Fitting a helical minibinder to the sheet of a Bacillaceae thioesterase

An exposed β-sheet is an awkward surface to bind: it is shallow, and nonpolar side chains sit beside charged and polar ones. A binder has to cover the former without stranding the latter away from water. Here the sheet belongs to a thioesterase domain-containing protein from Bacillaceae, and a 67-residue minibinder meets it with two helices. All structures and binding outcomes below are computed predictions, and none comes from an assay.

Target: MMDSGDVIREFQKLAESADATELSILSGLISGLKARREQRKYSYISSLLQLNKNICTDGTRLTMTMPNTPLVHNELNITHGGMIATLIDTAMGTLASSTVPKGHATVTTDIQVRYVKPAIGDSLTCTCELIHTGSKTIIIVGKVHRDDGELCAVSTGNFFILKMQDARK

Starting binder: GPLDEEERELFEEMKESMKEHFEEILELMKKNPDYGKEEVEEFEEEMESAMEKFDEWIDENAEEDGR

Computed backbone of the complex, before any changes:
Amino acid sequence: MMDSGDVIREFQKLAESADATELSILSGLISGLKARREQRKYSYISSLLQLNKNICTDGTRLTMTMPNTPLVHNELNITHGGMIATLIDTAMGTLASSTVPKGHATVTTDIQVRYVKPAIGDSLTCTCELIHTGSKTIIIVGKVHRDDGELCAVSTGNFFILKMQDARK
Amino acid sequence: GPLDEEERELFEEMKESMKEHFEEILELMKKNPDYGKEEVEEFEEEMESAMEKFDEWIDENAEEDGR
Repeated sequence: MMDSGDVIREFQKLAESADATELSILSGLISGLKARREQRKYSYISSLLQLNKNICTDGTRLTMTMPNTPLVHNELNITHGGMIATLIDTAMGTLASSTVPKGHATVTTDIQVRYVKPAIGDSLTCTCELIHTGSKTIIIVGKVHRDDGELCAVSTGNFFILKMQDARK
Repeated sequence: GPLDEEERELFEEMKESMKEHFEEILELMKKNPDYGKEEVEEFEEEMESAMEKFDEWIDENAEEDGR
């Protein structure tokens, strides 16, 4: 395990020999960690992927945008399917959590993703929408668009609502 | 934009898969003594309502032919 001195030395070595792609990734990771220090409620994944959320005024829809940087690419320089799923899960989880009263939490029980077009471009935006908000469950549907407007993935999510007192397990 | 026929079919398939998942959860709830009859009945009613709302959402977002 490296201490801070070791991290500094290894980071310097990496940065000094890095190409433009590696430098952009390193810069993004640094920016993400700095941003999280200012916004402690965000997860590390959200901050490191630089996810940017916009909430619809009526509270039933949420959009979340992920930059399509080399960090999230697969071998074909297309957004990795797992990173698209992470965007969706984060967006839907955020929307689901916003619907429950104090003293309650949500847990994901199922997420389905169908990939319909290659996820190319500069960014991907997940728009998710509440279908059902009950006493036990929340259902959300999602669409992921490229920045050129093309739909590249569709999704559903199911969440259970739990009272914190019932979480004695 | 609106869902084309293939995209609509994907949502229909995901809805049916979700319905099957709810039915499995319902069966587990019936076997679990921590859930009473009323809780099981409430979940069953929510399941039906949720599937209805999902159908409505799909229909509202479907692409209209002949426009």

Each mutant is made from the incumbent, the best design so far, and compared with it. Substitutions carry forward only where stated. Residues numbered above 100 belong to the target, and the rest to the binder unless marked otherwise.

1. E46D/S49E/F54L changes helix 2, where Glu46 hydrogen-bonds to the target's His132–Thr137 turn, Ser49 grazes His132, and Phe54 covers Ile131, Val141 and Thr156. Predicted affinity rises, and this becomes the incumbent. Asp46 keeps the bonds to the turn's backbone, Glu49 rests against His132, and Leu54 makes lighter contact than Phe did. The shorter carboxylate may fit the turn better, but no substitution can be credited separately.

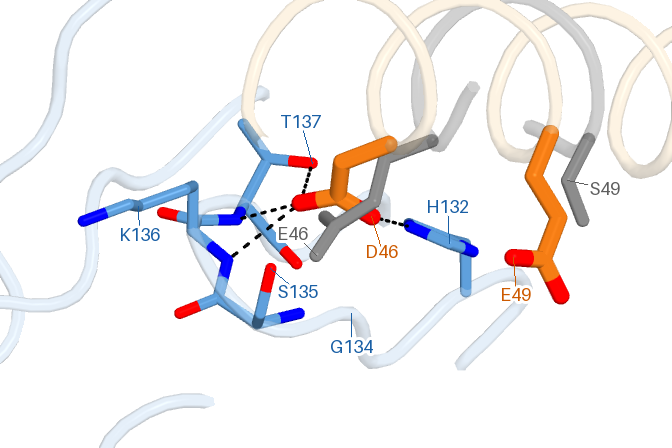
E46D and S49E beside target His132 and Gly134–Thr137, with old side chains gray, new ones orange and target residues blue. Each close-up shows one of several predicted models, with close polar atoms joined by dashes; the text goes by what most predictions agree on, which may be fewer bonds.

2. M18L replaces a helix 1 methionine lying against Ile139 and Thr156. It is predicted to be neutral and is not kept. Leu18 holds Ile139 and trades Thr156 for Asn158, while the Glu13–Arg114 salt bridge disappears. Either nonpolar side chain seems adequate here.

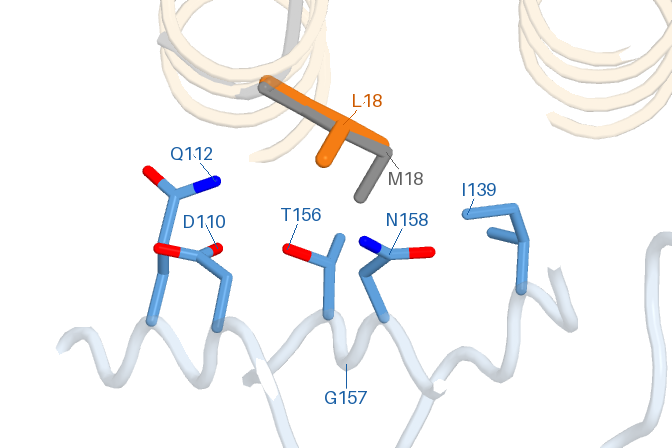
M18L near target Ile139, Thr156 and Asn158.

3. E7W/L10E/E42H alters Glu7 on Leu151, Leu10 on Arg114 and Val154, and Glu42 on Ser135 and Lys136. The predicted loss is large. Trp7 still meets Leu151, Glu10 gains a salt bridge to Arg114, and His42 nearly leaves the turn. A charge against Val154 may cost more than the bridge repays, though the other substitutions could contribute.

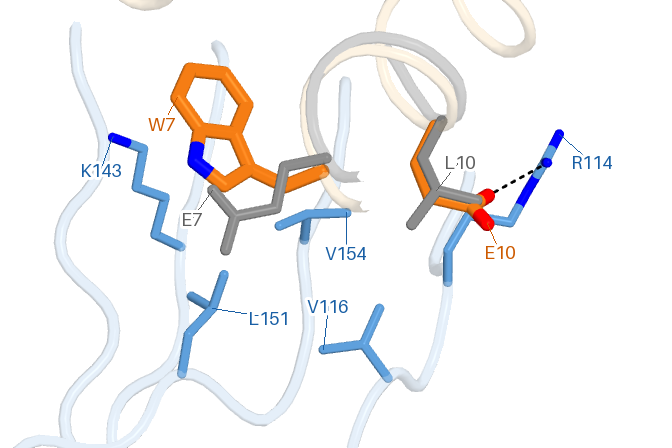
L10E and E7W near target Arg114, Leu151 and Val154.

4. M14Y/W57I changes both helices. Met14 lies among Gln112, Arg114 and Val154–Thr156, while Trp57 covers Ile131 and Val141 and hydrogen-bonds to Glu129. Predicted affinity falls sharply. The mutant cannot be placed reliably on the target, so its contacts are unknown. A rigid ring may not fit where methionine does, and isoleucine cannot supply the indole's hydrogen bond.

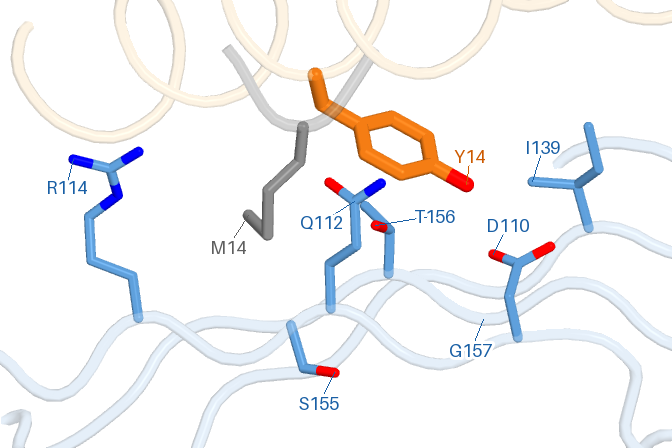
M14Y with target Gln112, Arg114, Ser155 and Thr156.

5. E42Y/D46Y/K53Q replaces Glu42 beside Ser135 and Lys136, Asp46 bonded into the turn, and Lys53 against His132. Together they are predicted to impair binding severely. No dependable binding geometry emerges, but tyrosine would plausibly struggle to replace a compact carboxylate among the turn's backbone amides.

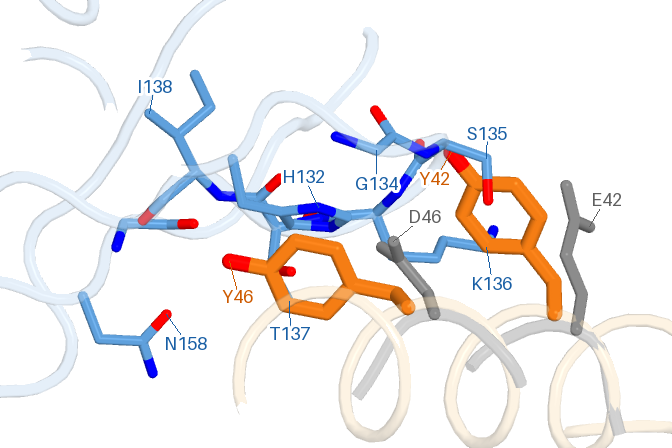
D46Y and E42Y, laid onto the earlier design's pose, beside target His132 and Gly134–Thr137.

6. L3Q/L10A/S17N involves Leu3, which skims Lys143, Leu10 on Arg114 and Val154, and Ser17, bonded to Gln112. Predicted affinity is essentially unchanged, so the incumbent stays. Ala10 loses Val154, Asn17 keeps the Gln112 bond, and new hydrogen bonds join Gln3 to Lys117 and binder Asn61 to Lys143. Gains and losses may cancel.

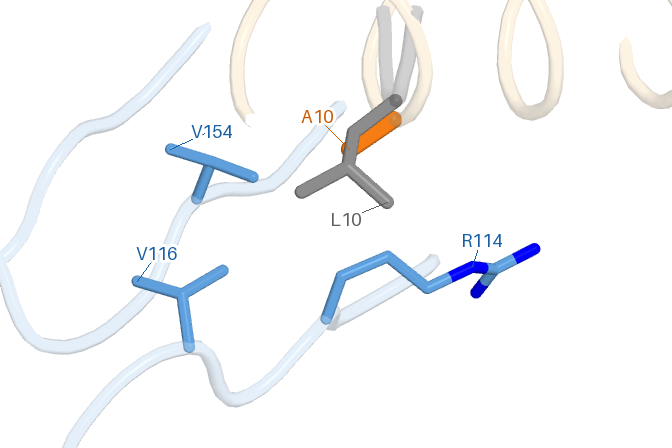
L10A beside target Arg114, Val116 and Val154.

7. M14S/S17Y/F43Y changes Met14 in the middle of the sheet, Ser17 at Gln112, and Phe43 against Lys136 and Phe160. The modelled interface deteriorates. Tyr43 keeps its partners, Tyr17 loses the hydrogen bond, and Ser14 bonds to Gln112 but gives up Arg114, Val154 and Ser155. Reduced coverage at position 14 is a likely contributor.

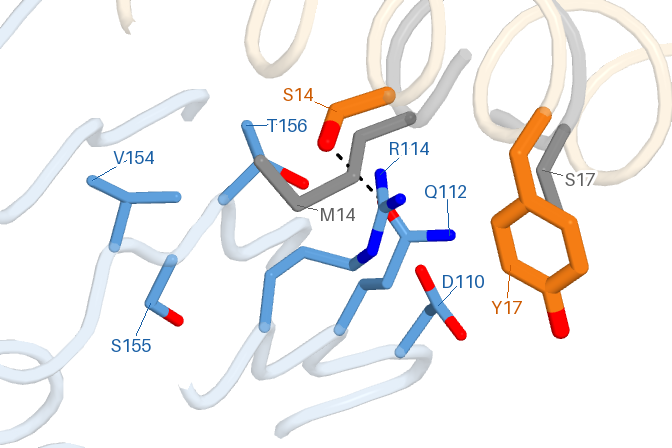
M14S and S17Y near target Gln112, Arg114 and Val154–Thr156.

8. P2R/E6M swaps residues in the N-terminal loop and early helix 1, neither in steady contact with the target. The pair is predicted to improve binding and joins the incumbent. Arg2 makes a backbone hydrogen bond to Lys143, and Met6 brushes Leu151. The interface may benefit from a wider edge, although the two effects are not separated.

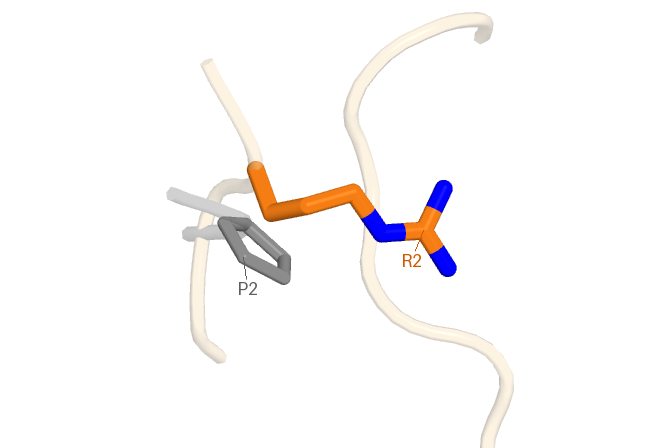
P2R, with no target residue close enough to be drawn.

9. L10S/F22Y puts hydroxyls at Leu10, on Arg114 and Val154, and Phe22, on Ile139 and Asn158. Predicted affinity falls. Tyr22 adds hydrogen bonds to Thr137 and Asn158, but Ser10 loses Val154 and the Glu13–Arg114 bridge goes. The new bonds may do little more than replace bonds to water.

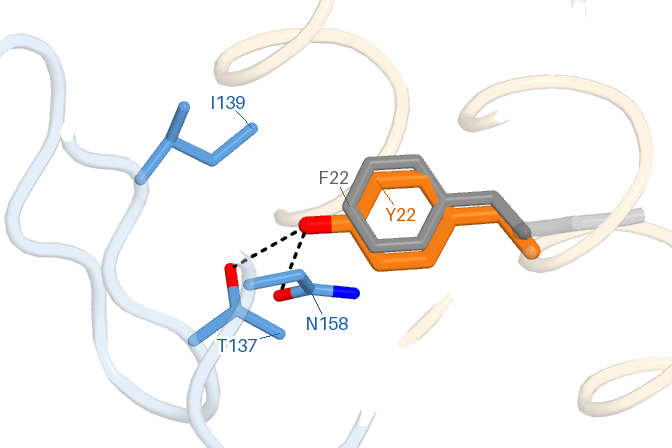
F22Y with target Thr137, Ile139 and Asn158.

10. R2Y/F22L replaces Arg2, bonded to Lys143, and Phe22, over Ile139 and Asn158. The predicted effect is neutral, and neither is retained. Tyr2 preserves the backbone bond, which needs no particular side chain. Leu22 hardly reaches the target, a loss perhaps offset by a new bond from His21 to the Thr109 backbone.

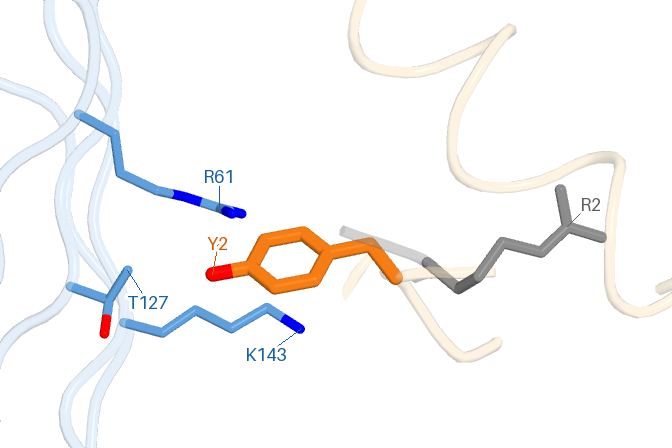
R2Y near target Arg61, Thr127 and Lys143.

11. S17H/W57E exchanges Ser17, bonded to Gln112, and Trp57, which spans Glu129, Ile131 and Val141. It is predicted to be strongly deleterious. His17 loses the hydrogen bond, while Glu57 leaves Val141 and brings its negative charge close to Glu129. Repulsion and lost nonpolar cover probably both contribute.

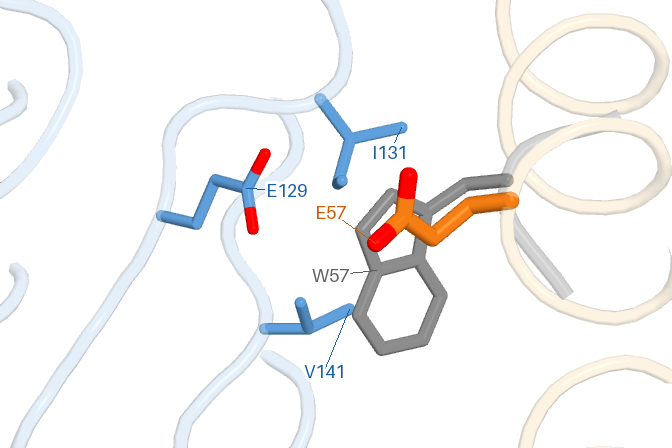
W57E beside target Glu129, Ile131 and Val141.

12. A50G removes a helix 2 methyl group that contacts His132 and Ile139. The result is a predicted gain and a new incumbent. Gly50 itself makes only faint contact, but Ile25 now meets Phe160, Met47 meets Thr137, and Asp46 adds a backbone hydrogen bond to His132. Glycine usually destabilizes a helix, yet here it may let the binder settle closer.

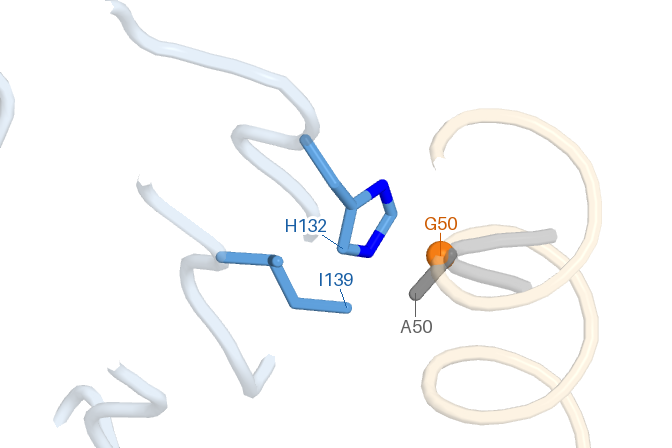
A50G next to target His132 and Ile139.

13. G1N/F11R changes Gly1, which has no steady partner, and Phe11, seated on Val141, Val154 and Thr156. This is predicted to impair binding. Asn1 grazes Lys143, and Arg11 hydrogen-bonds to Thr156 and the backbones of Gly142 and Ser155. Those bonds probably compensate poorly for aromatic cover over the valines.

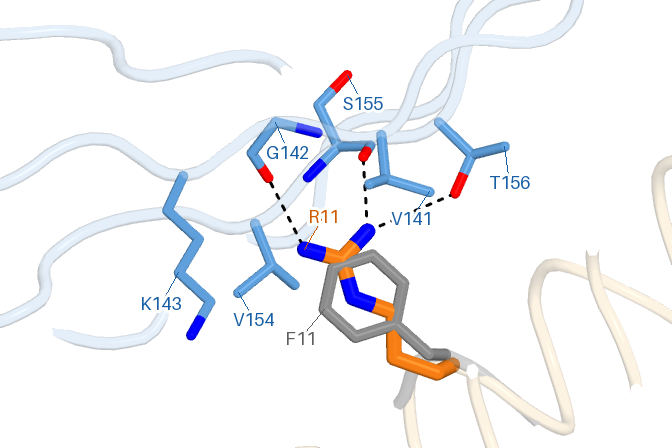
F11R among target Val141–Lys143 and Val154–Thr156.

14. M14E/D46S replaces Met14, reaching from Gln112 to Thr156, and Asp46 in the turn. The modelled interface deteriorates greatly. Glu14 forms a salt bridge with Arg114 and bonds to Thr156, but loses Val154 and Ser155. Ser46 keeps much of the turn network, though not the Ser135 backbone bond. Burying a charge on the sheet and removing one from the turn could each be costly.

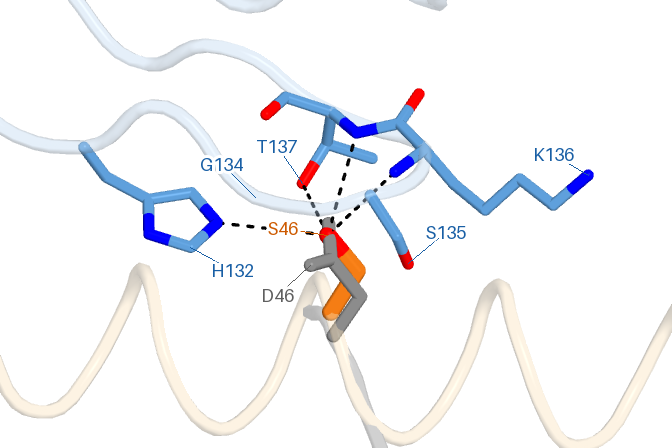
D46S beside target His132 and Gly134–Thr137.

15. L10D changes only the leucine lying against Arg114 and Val154. Predicted affinity falls. Asp10 touches the same residues without forming a salt bridge, and the Glu13–Arg114 bridge is lost. Taken with the Glu, Ser and Ala mutants, this suggests that nonpolar character matters more than size here. Aspartate's low helix propensity may add to the cost.

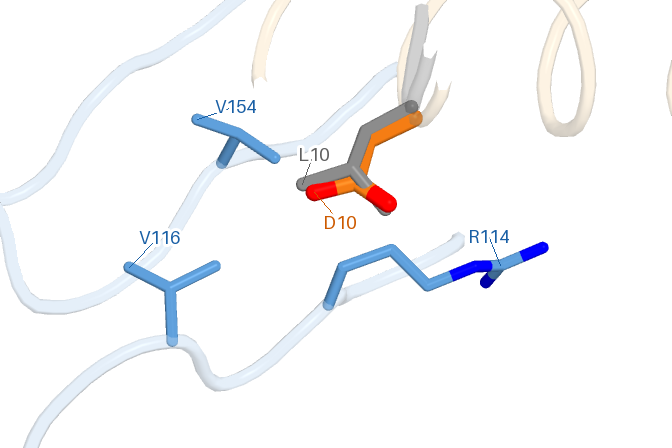
L10D with target Arg114, Val116 and Val154.

16. H21K/E49S/W57I alters His21 on Asp110, Glu49 on His132, and Trp57 on Glu129, Ile131 and Val141. A large predicted loss follows. Lys21 and Ser49 scarcely reach their partners, and Ile57 keeps only Ile131. Every mutant lacking Trp57 fares badly, which implicates the indole, although it is never changed alone.

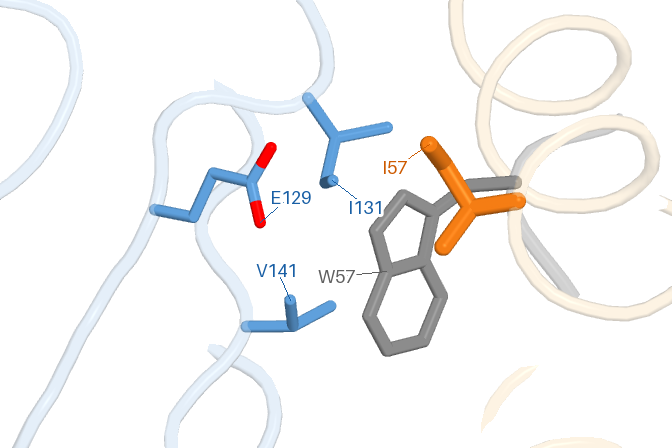
W57I near target Glu129, Ile131 and Val141.

17. E7P replaces a helix 1 glutamate that rests on Leu151 and forms a salt bridge with Lys143. The substitution is predicted to be deleterious. Pro7 retains Leu151, but Lys143 loses both the bridge and its bond to Arg2. Those losses may explain the result, and proline may also distort the start of the helix.

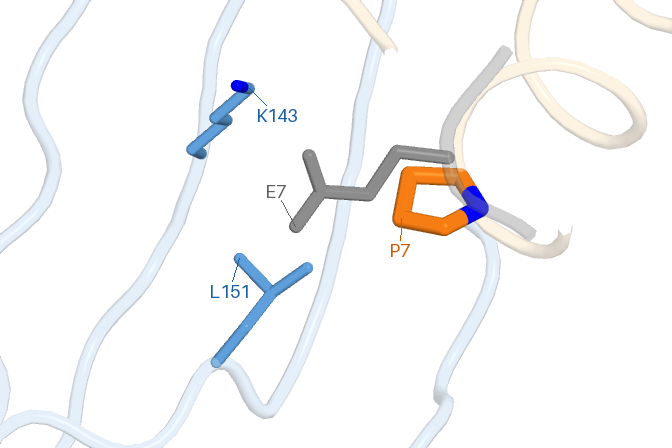
E7P beside target Lys143 and Leu151.

The best design is mutant 12, which carries P2R/E6M/E46D/S49E/A50G/F54L. Its predicted binding is far better than that of the starting binder, and its interface is modelled with confidence.

Final binder: GRLDEMERELFEEMKESMKEHFEEILELMKKNPDYGKEEVEEFEEDMEEGMEKLDEWIDENAEEDGR

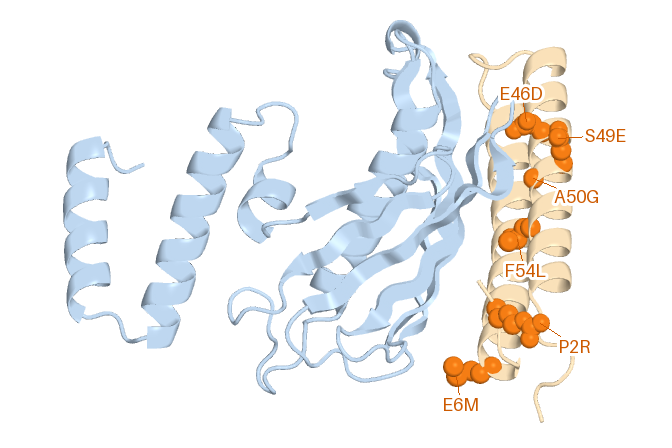
The final complex, with the target pale blue, the binder pale orange and side chains that differ from the start as orange spheres.

Against this target, the predictions favor a nonpolar stripe along helix 1: Leu10, Phe11 and Met14 over Val141, Val154 and Thr156, with Met or Leu at position 18 on Ile139. At its edges, Glu7 and Glu13 pair with Lys143 and Arg114. On helix 2 they favor a short carboxylate at position 46 for the His132–Thr137 turn, glycine over alanine at 50, and tryptophan at 57 to cover Ile131 and Val141 while bonding to Glu129.

They disfavor proline at 7 and aspartate at 10. Mutants with several substitutions also argue against polar or charged side chains at 10, 11 and 14, a bulky ring at 46, and an acid or a smaller aliphatic group at 57. Extra hydrogen bonds and salt bridges do not rescue predicted affinity in the mutants that make the central stripe polar.